# A nanobody against the helix and strand of a DUF1902 protein

A glutamate stands out among the hydrophobic side chains of one helix in the target, a DUF1902 domain-containing protein from Sphingomonadales. That helix and a nearby strand formed the site for a nanobody binder. All structures and binding effects described here were inferred by computation, not observed.

Target sequence: MKPEPILSVQVAVEWDDEAGVWVATSDDVPGLTAEHADFRALQGIVLELIPVLLVENDMLPDLHGQQQLPVHIAASALAKGKALVAA

Starting nanobody: EVQLQESGGGLVQAGGSLRLSCAASGRTSSIIAMGWFRQAPGKEREFVAEILWSSGSTYYADSVKGRFTISRDNAKNTVYLQMNSLKPEDTAVYYCAAHLVSGGPGHYWGQGTQVTVSS

The predicted pose of the binder on its target:
Amino acid sequence: MKPEPILSVQVAVEWDDEAGVWVATSDDVPGLTAEHADFRALQGIVLELIPVLLVENDMLPDLHGQQQLPVHIAASALAKGKALVAA
Amino acid sequence: EVQLQESGGGLVQAGGSLRLSCAASGRTSSIIAMGWFRQAPGKEREFVAEILWSSGSTYYADSVKGRFTISRDNAKNTVYLQMNSLKPEDTAVYYCAAHLVSGGPGHYWGQGTQVTVSS
């Protein structure tokens, strides 16, 4: 039996500067939304939410006997600053 | 949906210890994570510690690593924060927080318990 590629879940994380939190969403997981000030804690929360939400939505892919689902988390932030321009 | 009740706060001298507890009631089957945040007067609420309900993985703010330990008792829907080597800068209202599967992107909050560390 040939191994099948395992689909990965893509998670986008964006810094919300006004609220002071990272915000996680995913087009692959309907209903996934989470926010946290600490990025590492957010990653942990997201990883625990994903399987629960996929099961609730009847969207868990065939893992072919594997017990882990690959998750890719990409984070971005917009930061604005001013540089001193010397005379 | 979920109610969080903190206890264990108080007044303690620097170098001392306190243990906070937070009991969850209501729709506790949806809990994904529980933890602690704190807010000192005139400051923003800041993350302290969190524990994931299923895996037991723990996360700490850098300012408390090595001094504070979070733990859980899933059967009692309770989280604990053991605070050792307390410093005056640890003085704050400590809020229990819970993240729920279906509860929106943020945390549900307790009412807070005061911790005061005197020098």

Residues are numbered sequentially along each chain, without an antibody numbering scheme. The glutamate was target E48, and the strand spanned target A34 to H36. Every mutation was made in the nanobody, on the running best, which was initially the starting design.

## CDR1 and CDR2 along the helix

The first mutant was A33S+S57D. A33 in CDR1 had packed against target I45, while S57 in CDR2 had no stable contact. The predicted effect on target engagement was an improvement, and the pair became the running best. S33 only grazed I45 and D57 stayed clear of the target, so the contacts did not explain the gain.

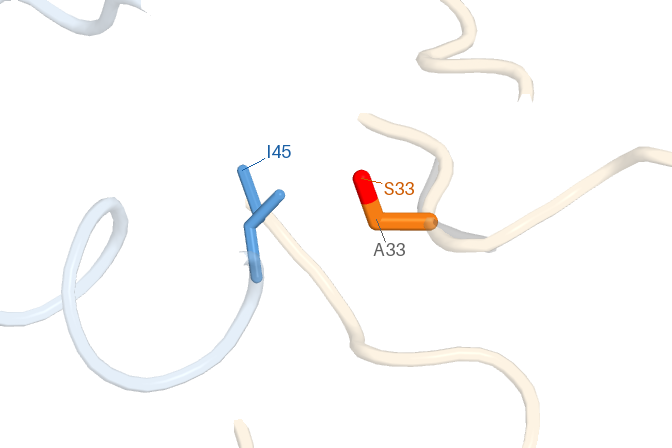
A33S beside target I45, with the old side chain in gray, the new one in orange and target residues in blue. Only one of the repeated predictions is pictured each time, with dashes for its possible hydrogen bonds; a bond that most other predictions lack is treated as absent in the text.

In I32V+L52R+S54G, I32 had rested on target E48 and L49, L52 had packed on G44, I45 and E48, and S54 had formed a backbone hydrogen bond to E48. Computed against the running best, the outcome was strongly negative for binding. No reliable complex emerged. Placing a charge at a packed leucine position may have been costly, but the other mutations could also have contributed.

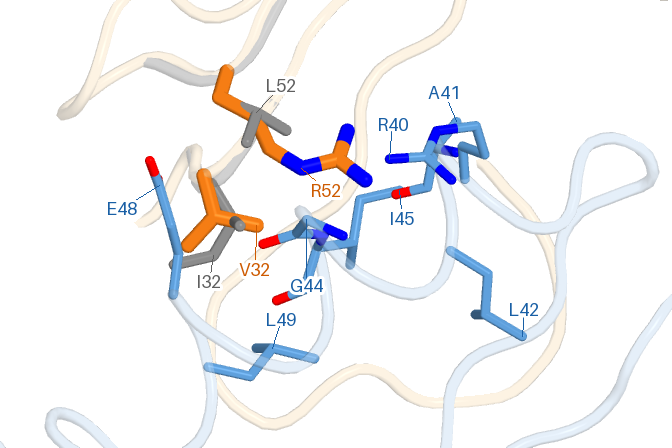
L52R and I32V, overlaid on the earlier pose, near target G44, I45, E48 and L49.

S54N changed only the serine whose backbone bonded to target E48. In terms of predicted binding, it was neither a gain nor a loss, and it was not kept. Asparagine preserved the backbone bond and added another hydrogen bond and some packing with E48. Such polar contacts may barely repay the cost of displacing water.

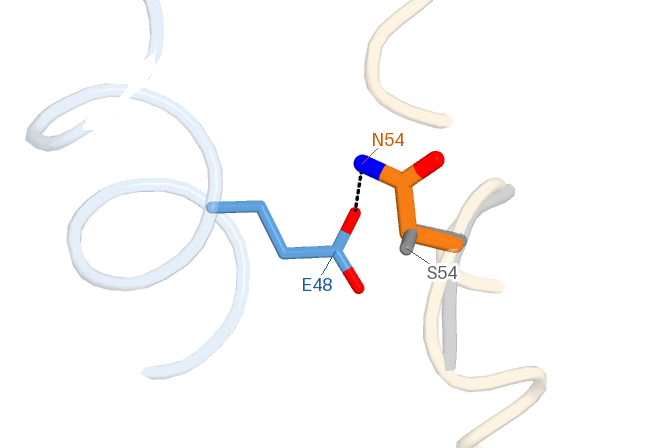
S54N beside target E48.

## The strand and the neighboring helix face

E50D+Y59N+P105T altered three contacts. E50 had hydrogen-bonded to target H36, Y59 had packed on R40 and A41, and P105 in CDR3 had lain along T33, A34 and E35, bonding backbone to backbone with E35. Should this mutant be adopted, the model indicated, the target would be held far more weakly. Its position on the target was uncertain. A shorter acid, a missing aromatic ring and a branched residue against the strand were all possible causes.

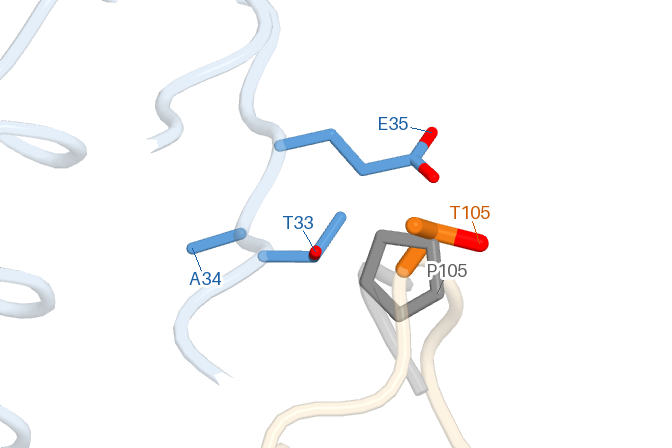
P105T beside target T33, A34 and E35.

S33F+G104A+P105L enlarged S33 and G104, which had brushed target I45 and T33 respectively, and P105, which had lain on the strand. The computed binding call was greatly weakened relative to the running best. No dependable pose was found, perhaps because at least one of these positions lacked room for a larger residue.

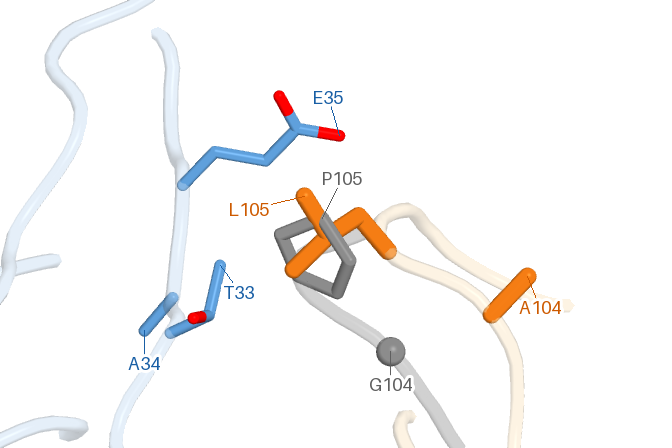
P105L and G104A beside target T33, A34 and E35.

S33Y+S54N replaced the serine grazing target I45 and the serine bonded to E48. The predicted effect on engagement was a large reduction, with no well-defined complex. Because S54N alone had been neutral on the same background, S33Y was the likely cause. Both aromatic replacements at position 33 were consistent with a tight space beside I45.

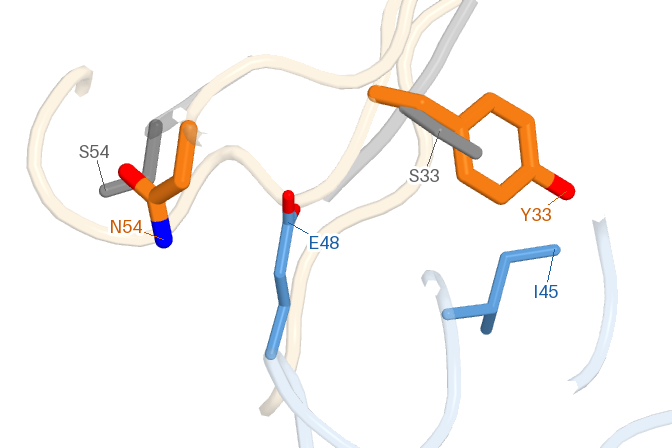
S33Y and S54N near target I45 and E48.

H99F changed a CDR3 histidine that had packed on target I45. The computed outcome was positive for binding, and this mutant became the running best. F99 packed on target A34 and L49 as well as I45, bridging strand and helix. A nonpolar ring probably suited this hydrophobic surface better than histidine, whose nitrogens need hydrogen-bonding partners when buried.

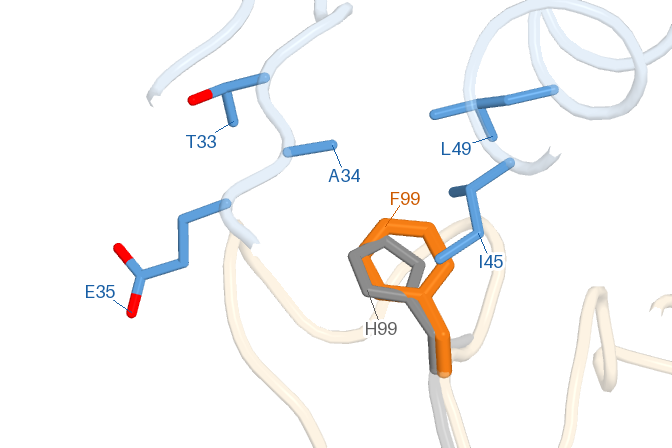
H99F among target T33, A34, E35, I45 and L49.

In E50T+G104Y, E50 had supplied a hydrogen bond to target H36, and G104 had lightly touched T33. For predicted binding, the pair was a long step backward from the running best. The model could not place it reliably. Threonine may have been too short to reach H36, or tyrosine may have disturbed the CDR3 loop.

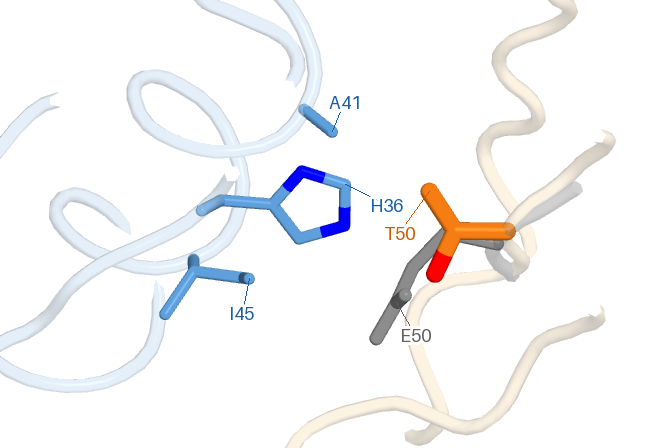
E50T near target H36, A41 and I45.

S54E+S102G+P105S replaced the serine bonded to target E48, a serine grazing E56 and the proline on the strand. With these mutations, the target was predicted to be held more tightly, and all were carried into the new running best. E54 kept the backbone bond to E48, which needs no particular side chain, and G102 had no lasting contact. S105 retained the proline's packing and backbone bond while adding a hydrogen bond to target E35. That bond was a plausible source of the gain, although no mutant isolated it.

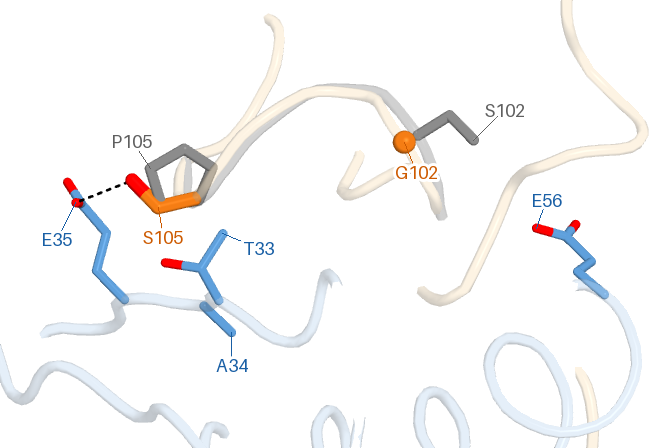
P105S and S102G near target T33, A34, E35 and E56.

E50R+S55E+S105N changed the hydrogen-bond partners of target H36, E48 and E35, respectively. The computed call was much weaker binding than the running best. No trustworthy pose remained. The mutant reversed the charge beside H36, set an acid against the acidic E48 and enlarged the residue on the strand, any of which could have hurt.

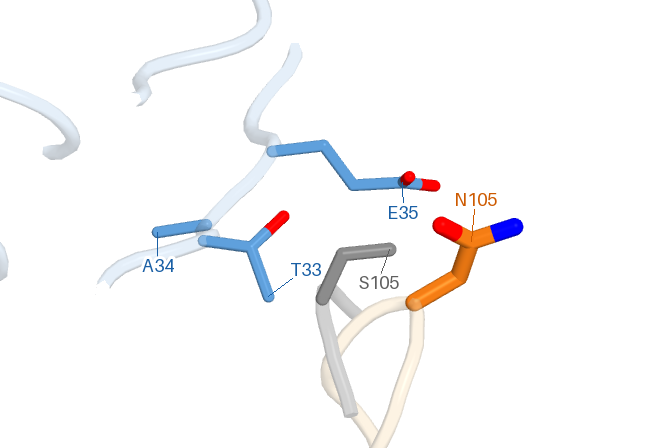
S105N, overlaid on the earlier pose, beside target T33, A34 and E35.

## The helix around G44 and the CDR3 loop

In L52W+G104S+G106K, L52 had packed on target G44, I45 and E48, while G104 and G106 had skimmed T33 and E35. Predicted engagement fell far below that of the running best. The binding geometry was unresolved. Tryptophan may have crowded the helix, and losing the glycines may have restricted the loop's backbone.

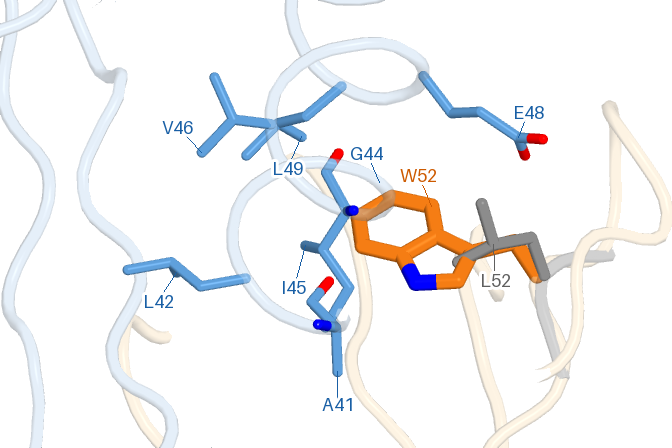
L52W, overlaid on the earlier pose, near target G44, I45 and E48.

I32G+L52F+V101I changed hydrophobic residues along the helix. I32 had packed on target I45, E48 and L49, L52 on G44, I45 and E48, and V101 on L49, V52 and L53. The computed outcome was heavily negative for binding, and no convincing complex formed. Glycine removed a packing side chain while the other mutations added bulk, so the fit may have suffered in both directions.

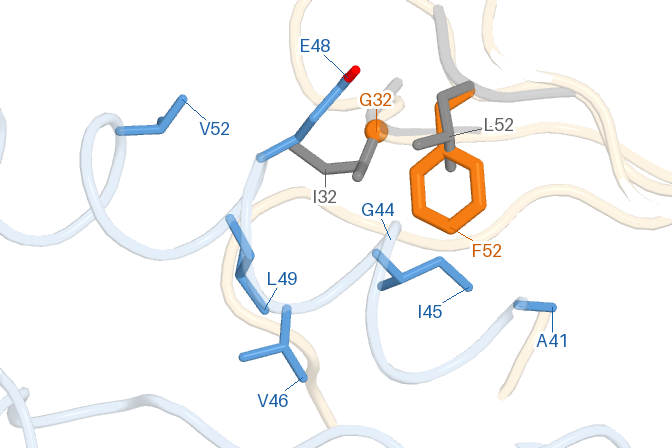
L52F and I32G, overlaid on the earlier pose, near target G44, I45, E48 and L49.

L52F+W53I+S105T replaced the leucine on the helix, a tryptophan that had just reached target E48, and the serine on the strand. In predicted binding, it was a major setback from the running best. Here a pose was available to inspect. F52 still packed on target G44, I45 and E48, but I53 had no stable contact, and binder E54 and S55 lost their hydrogen bonds to E48. T105 kept the backbone bond to target E35 and packing on T33, but lost the additional hydrogen bond and packing on A34 and E35. Bulk may have pushed both loops out of position, though the individual effects could not be separated.

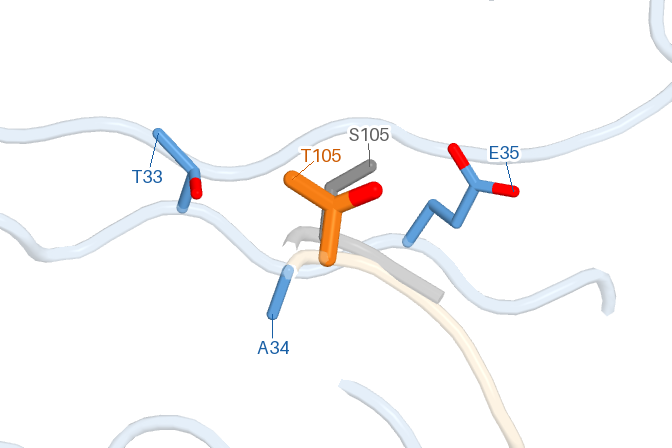
S105T beside target T33, A34 and E35.

## The helix ends and the strand edge

Y59R replaced the tyrosine that had packed on target R40 and A41. Were it adopted, the modelled hold on the target would be far weaker. No pose could be assigned with confidence. As with Y59N, the aromatic packing surface was gone, and arginine may also have been repelled by R40.

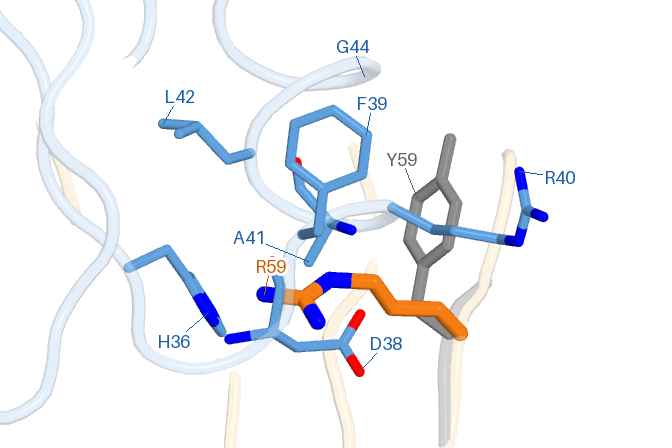
Y59R, overlaid on the earlier pose, near target D38, R40 and A41.

L52W by itself replaced the leucine against target G44, I45 and E48. The binding call from the computation was sharply weakened relative to the running best, again without a settled pose. This mutation was therefore enough to account for the loss with L52W+G104S+G106K. Target G44 has no side chain, and the shallow space above it apparently fitted leucine but not a large ring.

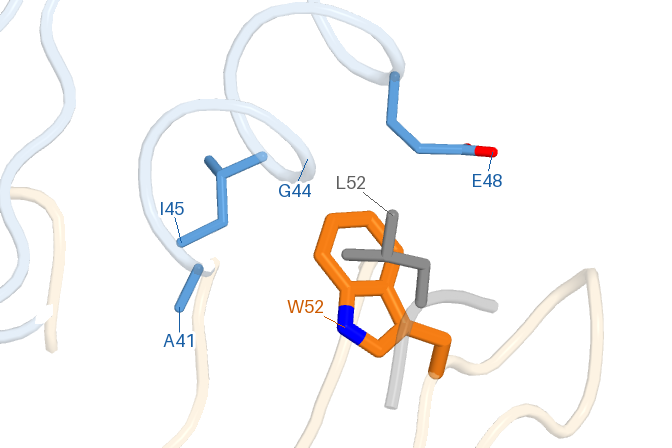
L52W near target A41, G44, I45 and E48.

S105F changed the serine that had packed along target T33 to E35 and hydrogen-bonded to E35. Its predicted effect on engagement was a steep reduction, and its placement was unreliable. Phenylalanine lacked the hydroxyl and probably kept the loop from approaching the strand. Since proline had worked without a hydroxyl, size seemed the better explanation, consistent also with the threonine, leucine and asparagine mutants.

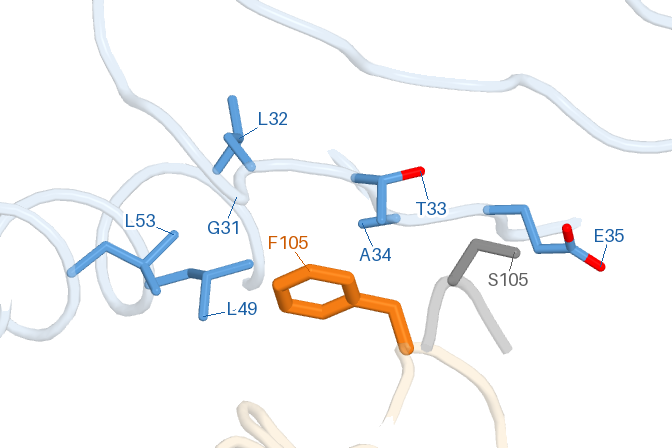
S105F, overlaid on the earlier pose, near target T33, A34, E35 and L49.

L52K put lysine in place of the leucine packed on target G44, I45 and E48. Computed against the running best, it was decidedly negative for binding. No credible complex showed a salt bridge to E48. Together with the arginine and aromatic mutants, this suggested that position 52 needed a side chain both nonpolar and modest in size.

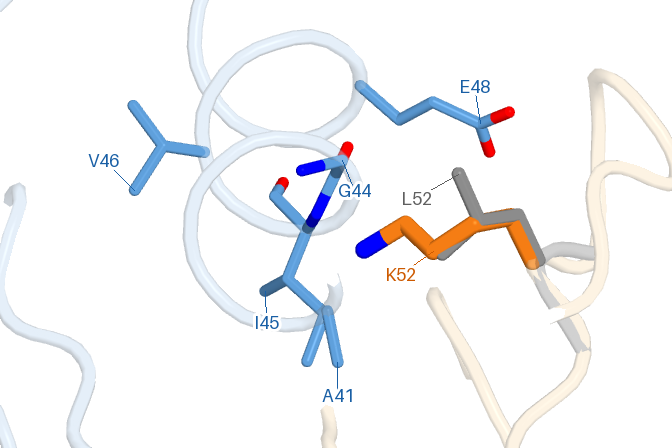
L52K, overlaid on the earlier pose, near target G44, I45 and E48.

In V101I+G104T, V101 had packed on target L49, V52 and L53, and G104 had grazed T33. In terms of predicted binding, the pair fell far behind the running best. I101 touched the same residues as valine, and T104 made no persistent contact, so the contacts explained little. Every mutant replacing G104 had fared badly, hinting that the loop needed glycine there, but that position was never changed alone.

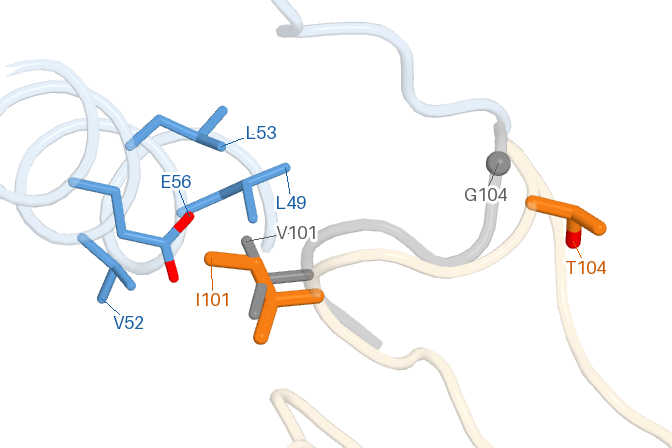
V101I and G104T near target L49, V52, L53 and E56.

## The assembled interface

The best design overall carried A33S+S54E+S57D+H99F+S102G+P105S. It had a confidently modelled interface and was predicted to bind far better than the starting nanobody.

Final nanobody: EVQLQESGGGLVQAGGSLRLSCAASGRTSSIISMGWFRQAPGKEREFVAEILWESGDTYYADSVKGRFTISRDNAKNTVYLQMNSLKPEDTAVYYCAAFLVGGGSGHYWGQGTQVTVSS

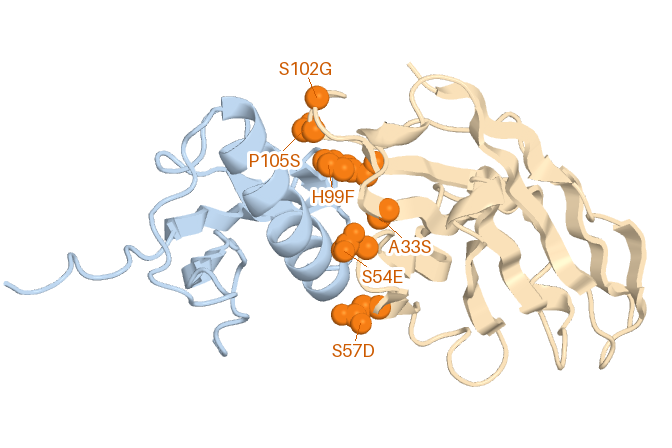
The final complex, with the target in pale blue, the binder in pale orange and the side chains that differ from the start as orange spheres.

The predictions favored close hydrophobic packing on the target helix, supplied by binder I32, L52, F99 and V101. Phenylalanine at 99, spanning target A34, I45 and L49, was the only gain traced to a single mutation. Binder Y59 provided an aromatic face for target R40 and A41, while F47 and H107 packed on target H36.

Around this core, the favored design placed hydrogen bonds from binder E50 to target H36, from S55 and the backbone of position 54 to target E48, and from a small serine at 105 to target E35. Position 54 accepted several polar side chains.

The predictions argued against large rings or positive charges at binder position 52, arginine at 59, and bulk at 105 or, probably, 33. They also favored keeping E50 and G104, although that evidence came only from combined mutations.